Student: The target is a bacterial ferrous iron transporter FeoA-like domain-containing protein: MNRAAIAAISLDQLPNHQWATVLEVSRPEEAEVRDLVLRLTEIGFVPGEMVRIVATGVPNREPLAVRLGHTTFALRRHEAALVRVLPGATHHG

The starting binder is an antibody Fv, numbered sequentially along each chain: VH: EVQLVESGGGLVQPGGSLRLSCAASGFTFSSYDMNWVRQAPGKGLEWVSYISSSGSYTYYADSVKGRFTISRDNAKNSLYLQMNSLRAEDTAVYYCAREPPNDEEPPVLEHWGQGTLVTVSS VL: DIQLTQSPSSLSASVGDRVTITCQASQDLFNLLNWYQQKPGKAPKLLIYDASNLQTGVPSRFSGSGSGTDFTFTISSLQPEDIATYYCQQSFDKKSLTFGGGTKVEIK

Structure prediction before any mutation:
Amino acid sequence: MNRAAIAAISLDQLPNHQWATVLEVSRPEEAEVRDLVLRLTEIGFVPGEMVRIVATGVPNREPLAVRLGHTTFALRRHEAALVRVLPGATHHG
Amino acid sequence: EVQLVESGGGLVQPGGSLRLSCAASGFTFSSYDMNWVRQAPGKGLEWVSYISSSGSYTYYADSVKGRFTISRDNAKNSLYLQMNSLRAEDTAVYYCAREPPNDEEPPVLEHWGQGTLVTVSS
Amino acid sequence: DIQLTQSPSSLSASVGDRVTITCQASQDLFNLLNWYQQKPGKAPKLLIYDASNLQTGVPSRFSGSGSGTDFTFTISSLQPEDIATYYCQQSFDKKSLTFGGGTKVEIK
């Protein structure tokens, strides 16, 4: 069964404090977004990695404080929107 | 009742070693990330080390990296800090501290032991 | 390597006074800053998490506010049992927790 097709969402839509598993980083055709995709992958947004939003800015829920494994990044919503995640039930340490 | 009890502190000469223990009770130890925090006499709090609930991930403050090793034995409900190559600046009370359960963040230190004193002196 | 600067380093106040302590971070923490109380000879105790949330069992005279780089801890009416040193602590960087330098509060 393809879990990505059933329950996958973009990271910017993940509710605060909910764990999820990274499925992929989207690959748009535009060169400027391609460089962003490469950077996201390099810092650790790879399939299987655990992710959680731990805080958000106001008023637009931006930026997002994203905990990726044990590291925290501040992402803009358009950056987070490139990351596809599957919401998960529990964190494993 | 949640309890954390440190032991193993004492007087040691510079360059020596000590092993600290933290005995945990009243909760499911294997579900919690753990930390060591120290406090030199008359000074503030300094984070020392972290270990994840399974023991798979460890982090250290730069001041102790390469000299201290954090470990845990989940079957014995025990946390350890092996301290090697001790220096005068390592003199402090050492606390073990528990984070909230793994399915909760942020990494606040919600329960603390009473501390054990380590004195590094000639 | 997040630096937390607390002000003041010490203060004296009378019972009933409003006490305010600040914590300034070297980078944006969102609301990921916590406050601890350490009474003389005791281990620290968590009072406030995520800038403004009171830990269970903590009296309501304690409060916290702020976000980003500037945070405030307030005791609305100082009591004799509040003699302690207060520490801020950031939880943004789970790989390197840091504490502020502490603020010693005394009754005059």

How does it sit?

Tutor: All structures and outcomes here are computed predictions, scored at the interface rather than measured. Light-chain F30 lies on a strand surface formed by target A55, T56, P63, L64, A65 and A74. The backbones of light-chain S91 and F92 hydrogen-bond to target R67. Heavy-chain Y50, Y57 and Y59 gather around H70 in a target loop, while heavy-chain S52 and S54 hydrogen-bond to the backbone of target G93.

Student: Taking that as the parent sequence, what does heavy-chain Y57->L + Y59->R + D103->S do?

Tutor: Predicted binding is much weaker. The variant has no reliable placement, so its contacts are unknown. Removing aromatic rings from target H70 may matter, but this step cannot separate the substitutions.

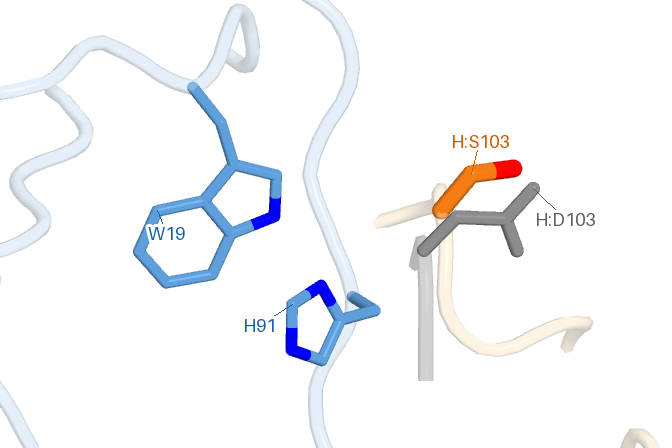
Heavy-chain D103->S near target W19 and H91, with the old side chain gray, the new one orange and target residues blue. The close-ups each come from a single predicted structure, whose polar contacts are dashed; a bond that most other predictions lack is treated as absent in the text.

Student: What about light-chain N31->G?

Tutor: It is predicted to be highly deleterious, leaving no dependable pose. The asparagine only grazes target A55, so contacts do not explain this. It may support the loop carrying light-chain F30.

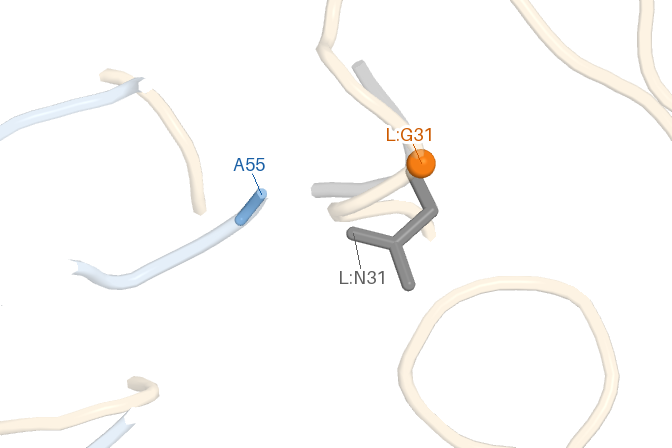
Light-chain N31->G beside target A55.

Student: And heavy-chain Y59->F + D103->E with light-chain N31->L?

Tutor: That is far inferior by the score, and its position is uncertain. The tyrosine rests against target H70 in the parent sequence, while the other replaced residues hardly reach the target. No single cause can be picked out.

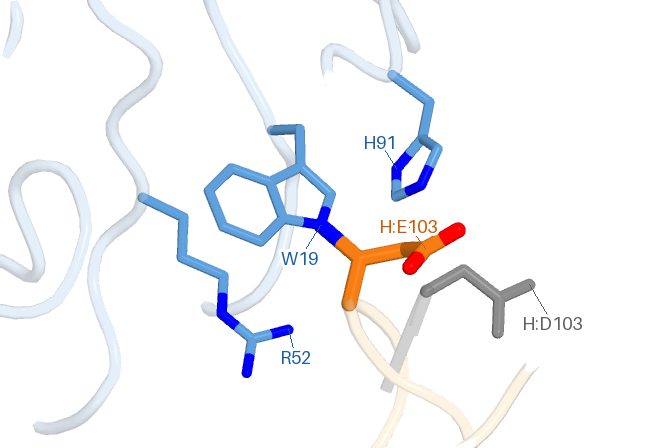
Heavy-chain D103->E near target W19, R52 and H91.

Student: What happens with heavy-chain D103->G alone?

Tutor: The modelled interface improves, and this becomes the parent sequence. The aspartate only brushes target W19, R52 and H91, whereas the glycine backbone hydrogen-bonds to R52. Heavy-chain E105 also gains packing against target V54 and R67. Glycine's flexibility plausibly lets this loop, CDR-H3, settle against the strands.

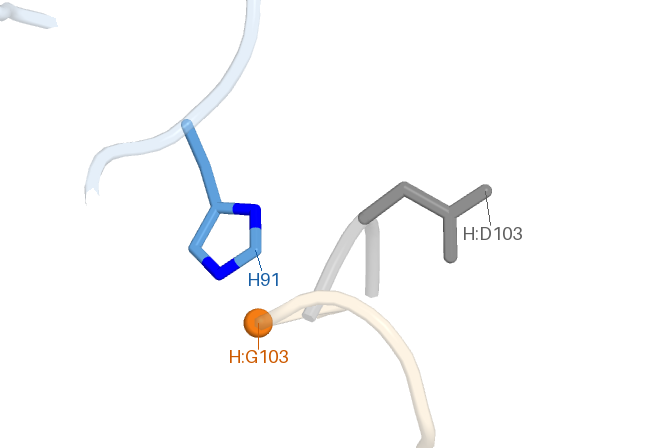
Heavy-chain D103->G near target H91, with the earlier binder overlaid on the variant's pose.

Student: How does heavy-chain E105->S fare?

Tutor: It is predicted to be very harmful. The glutamate lies against target R52, V54 and R67 and forms a salt bridge with R67. With short, uncharged serine, no trustworthy pose emerges, suggesting that this arginine-rich patch needs a negative partner.

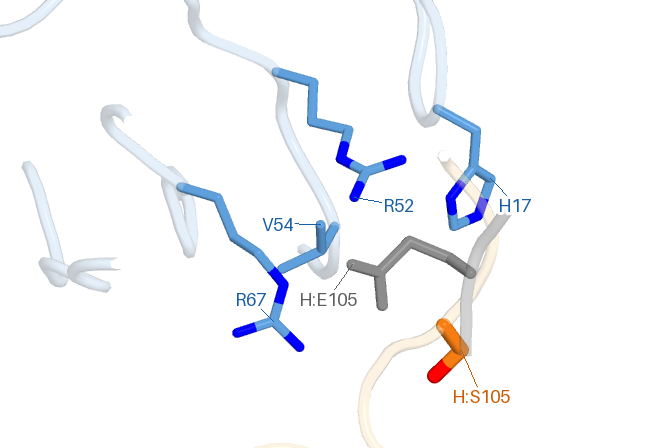
Heavy-chain E105->S overlaid on the earlier pose, with target H17, R52, V54 and R67.

Student: What of heavy-chain P101->S + G103->D + P107->Y with light-chain K94->G?

Tutor: The modelled interface deteriorates sharply, with no clear binding position. In the parent sequence, heavy-chain G103 bonds to target R52 and light-chain K94 leans on target R67. The prolines make little contact but may shape their loop, so any of these changes could contribute.

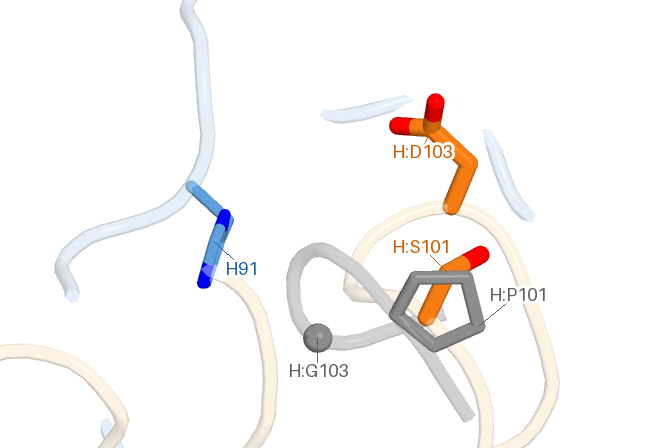
Heavy-chain G103->D + P101->S overlaid on the earlier pose, with target H91.

Student: And heavy-chain S52->N with light-chain F92->W + K95->H?

Tutor: Predicted binding is far weaker. The tryptophan adds contact with target A65, but the asparagine loses serine's hydrogen bond to target G93, and the histidine loses lysine's to target T71. Packing also disappears between heavy-chain Y59 and target H70, and between heavy-chain E105 and target R67. The losses seem to outweigh the gains.

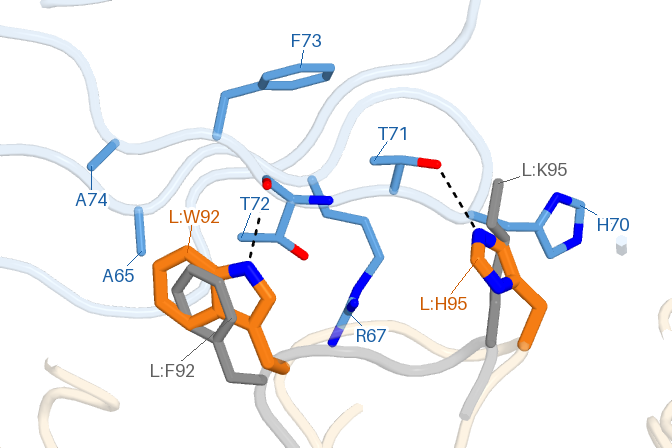
Light-chain F92->W + K95->H with target A65, R67 and H70 through A74.

Student: What does heavy-chain E105->D do?

Tutor: It is predicted to be roughly neutral, so the parent sequence stays. The shorter acid forms its salt bridge with target R52 instead of R67 and hydrogen-bonds to target H17. Given the serine result, charge appears to matter more than length.

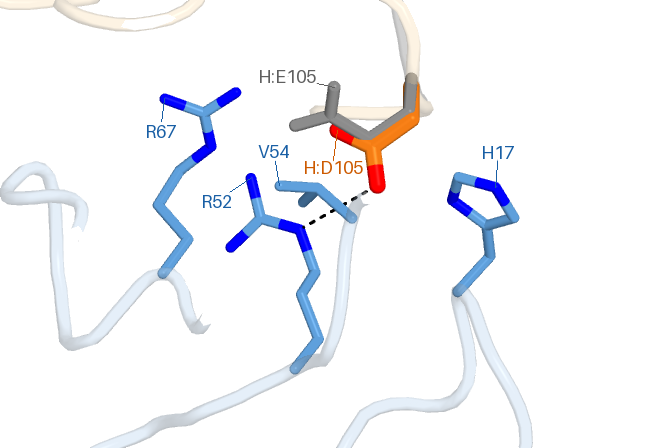
Heavy-chain E105->D among target H17, R52, V54 and R67.

Student: And heavy-chain E105->D + P107->V with light-chain F92->W?

Tutor: This is superior by the score and becomes the parent sequence. The aspartate again pairs with target R52 and H17, and the valine makes only glancing contact. The tryptophan keeps the backbone bonds and spreads from target T72 onto A65, F73 and A74, although light-chain L32 loses its packing on target A55. The broader ring may help, but it is not isolated here and also appears in an inferior combination.

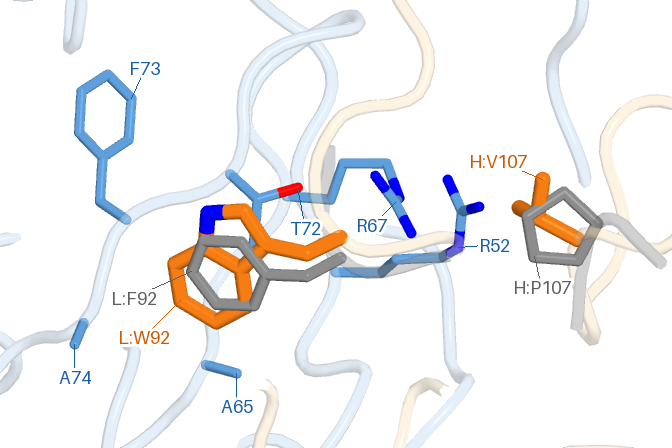
Light-chain F92->W and heavy-chain P107->V with target R52, A65, R67, T72, F73 and A74.

Student: How about heavy-chain S53->A + D105->S with light-chain N31->Y?

Tutor: That is predicted to be strongly deleterious, and the binder cannot be placed with confidence. Removing the acid facing target R52 echoes the earlier serine substitution, although the other changes, at lightly touching positions, may contribute.

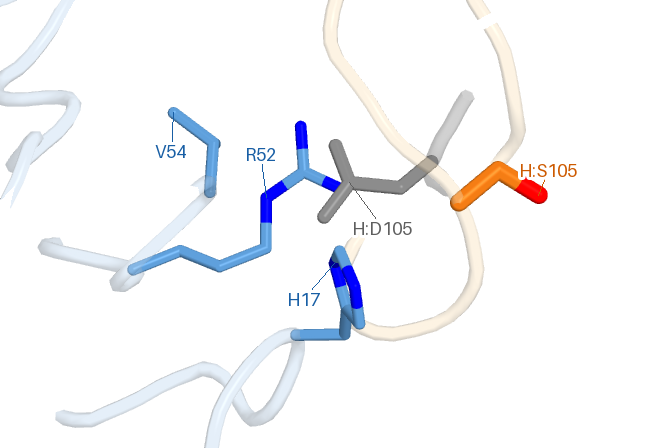
Heavy-chain D105->S near target H17, R52 and V54.

Student: What follows from heavy-chain S52->V + S54->Q with light-chain F30->W?

Tutor: It is far inferior by the score, without a settled pose. Both serines bond to the backbone of target G93, which valine's side chain cannot do, and tryptophan may be too bulky for the phenylalanine's patch. Neither explanation is tested separately.

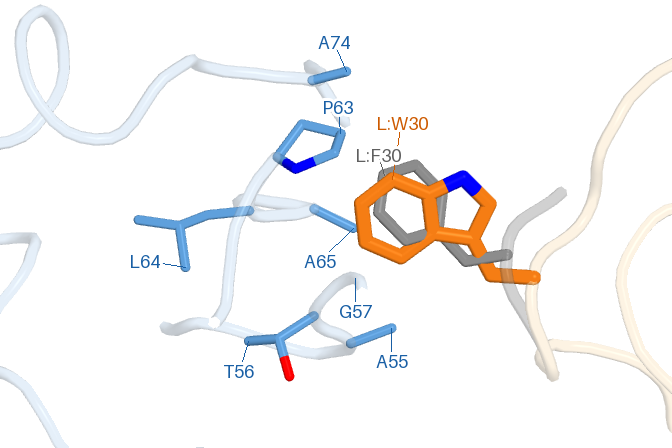
Light-chain F30->W with target A55, T56, G57, P63, L64, A65 and A74.

Student: And heavy-chain G103->Y?

Tutor: Predicted binding is weaker, so glycine stays. In this parent sequence the glycine only skims target W19 and R52, while the tyrosine backbone bonds to R52. Contacts therefore do not explain the decline; the loop may prefer glycine's freedom.

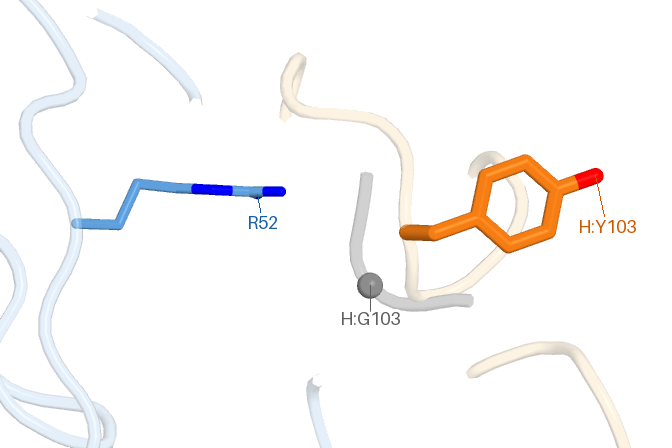
Heavy-chain G103->Y near target R52, with the earlier binder overlaid on the variant's pose.

Student: What about heavy-chain S54->Y + G55->S + V107->L with light-chain S91->G?

Tutor: The set is predicted to be beneficial and enters the parent sequence. The tyrosine rests on target G93, and both it and heavy-chain S56 form backbone-to-backbone hydrogen bonds with that residue. The new serine and leucine scarcely touch the target, and the glycine keeps the backbone bond to target R67. Light-chain L32 regains target A55, while light-chain W92 loses target A74. Closer backbone pairing may explain the gain, but the credit belongs to the whole set.

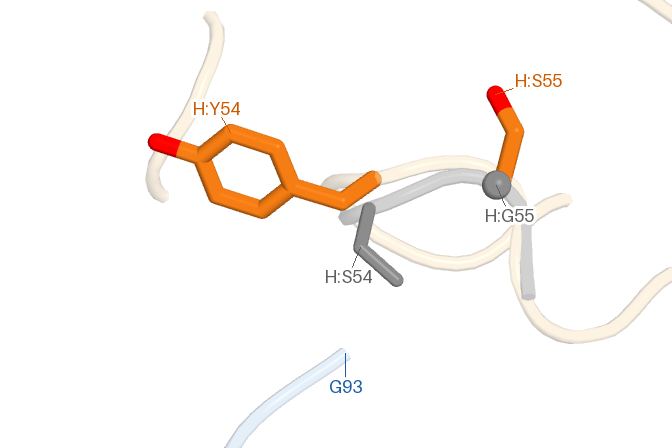
Heavy-chain S54->Y + G55->S beside target G93.

Student: And heavy-chain Y54->S + D105->E with light-chain G91->S + W92->M?

Tutor: The modelled interface deteriorates greatly. Methionine keeps the backbone bonds but lacks tryptophan's packing on target A65 and F73. Heavy-chain S56 loses its backbone pairing with target G93, and light-chain K95 comes off target H70. The glutamate preserves the salt bridge to target R52, so those losses are likelier causes.

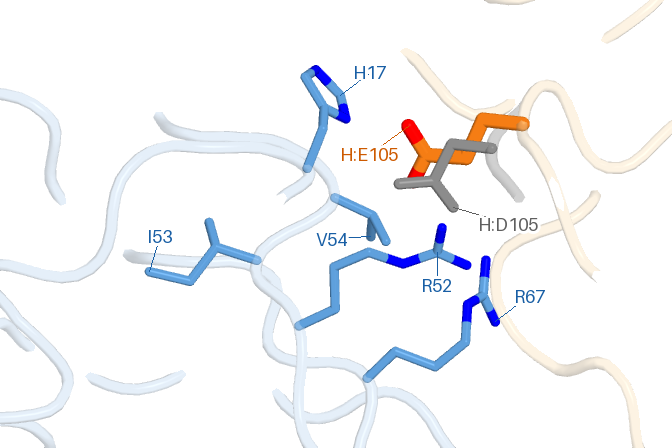
Heavy-chain D105->E with target H17, R52, I53, V54 and R67.

Student: How does heavy-chain Y50->T + Y54->M + Y59->T + G103->Q fare?

Tutor: It is predicted to be harmful and is not kept. Methionine and glutamine preserve the contacts with target G93 and R52, but neither threonine holds target H70 as the tyrosines do. Light-chain K95 also loses target H70 and T71. Stripping the rings from that histidine is a plausible cause, though not an isolated one.

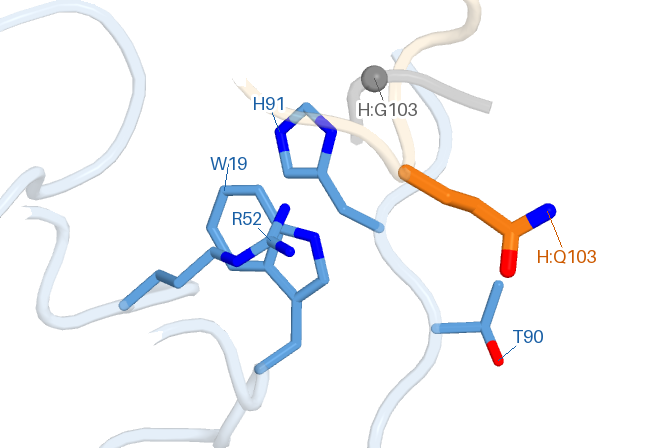
Heavy-chain G103->Q near target W19, R52, T90 and H91.

Student: Which design is best overall?

Tutor: The best by the score is this one: VH: EVQLVESGGGLVQPGGSLRLSCAASGFTFSSYDMNWVRQAPGKGLEWVSYISSYSSYTYYADSVKGRFTISRDNAKNSLYLQMNSLRAEDTAVYYCAREPPNGEDPLVLEHWGQGTLVTVSS VL: DIQLTQSPSSLSASVGDRVTITCQASQDLFNLLNWYQQKPGKAPKLLIYDASNLQTGVPSRFSGSGSGTDFTFTISSLQPEDIATYYCQQGWDKKSLTFGGGTKVEIK

It carries heavy-chain S54->Y + G55->S + D103->G + E105->D + P107->L and light-chain S91->G + F92->W. Its predicted binding is much stronger than the starting design's, and its interface is modelled with confidence.

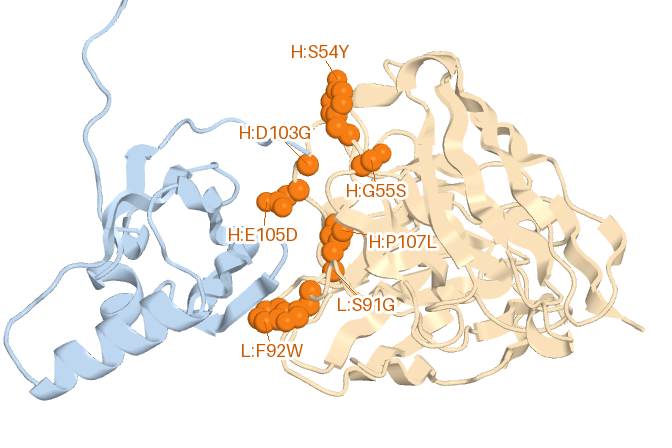
The final complex, with the target pale blue, the binder pale orange and side chains that differ from the start as orange spheres.

Student: So what does this target want from a binder?

Tutor: The predictions favor glycine at heavy-chain 103 and an acid at heavy-chain 105, facing the target's arginines; single substitutions support both. With less direct evidence, they favor aromatic light-chain F30 and W92 on the strand surface, heavy-chain Y50, Y57 and Y59 around target H70, and light-chain K95 reaching target T71. They also favor hydrogen bonds from heavy-chain 52, 54 and 56 to target G93, and from the backbone of light-chain 91 and 92 to target R67. They argue against removing the acid, placing bulk at heavy-chain 103 or thinning the aromatic contacts. Light-chain N31 also looks worth keeping despite its faint contact, since every variant replacing it is far inferior by the score.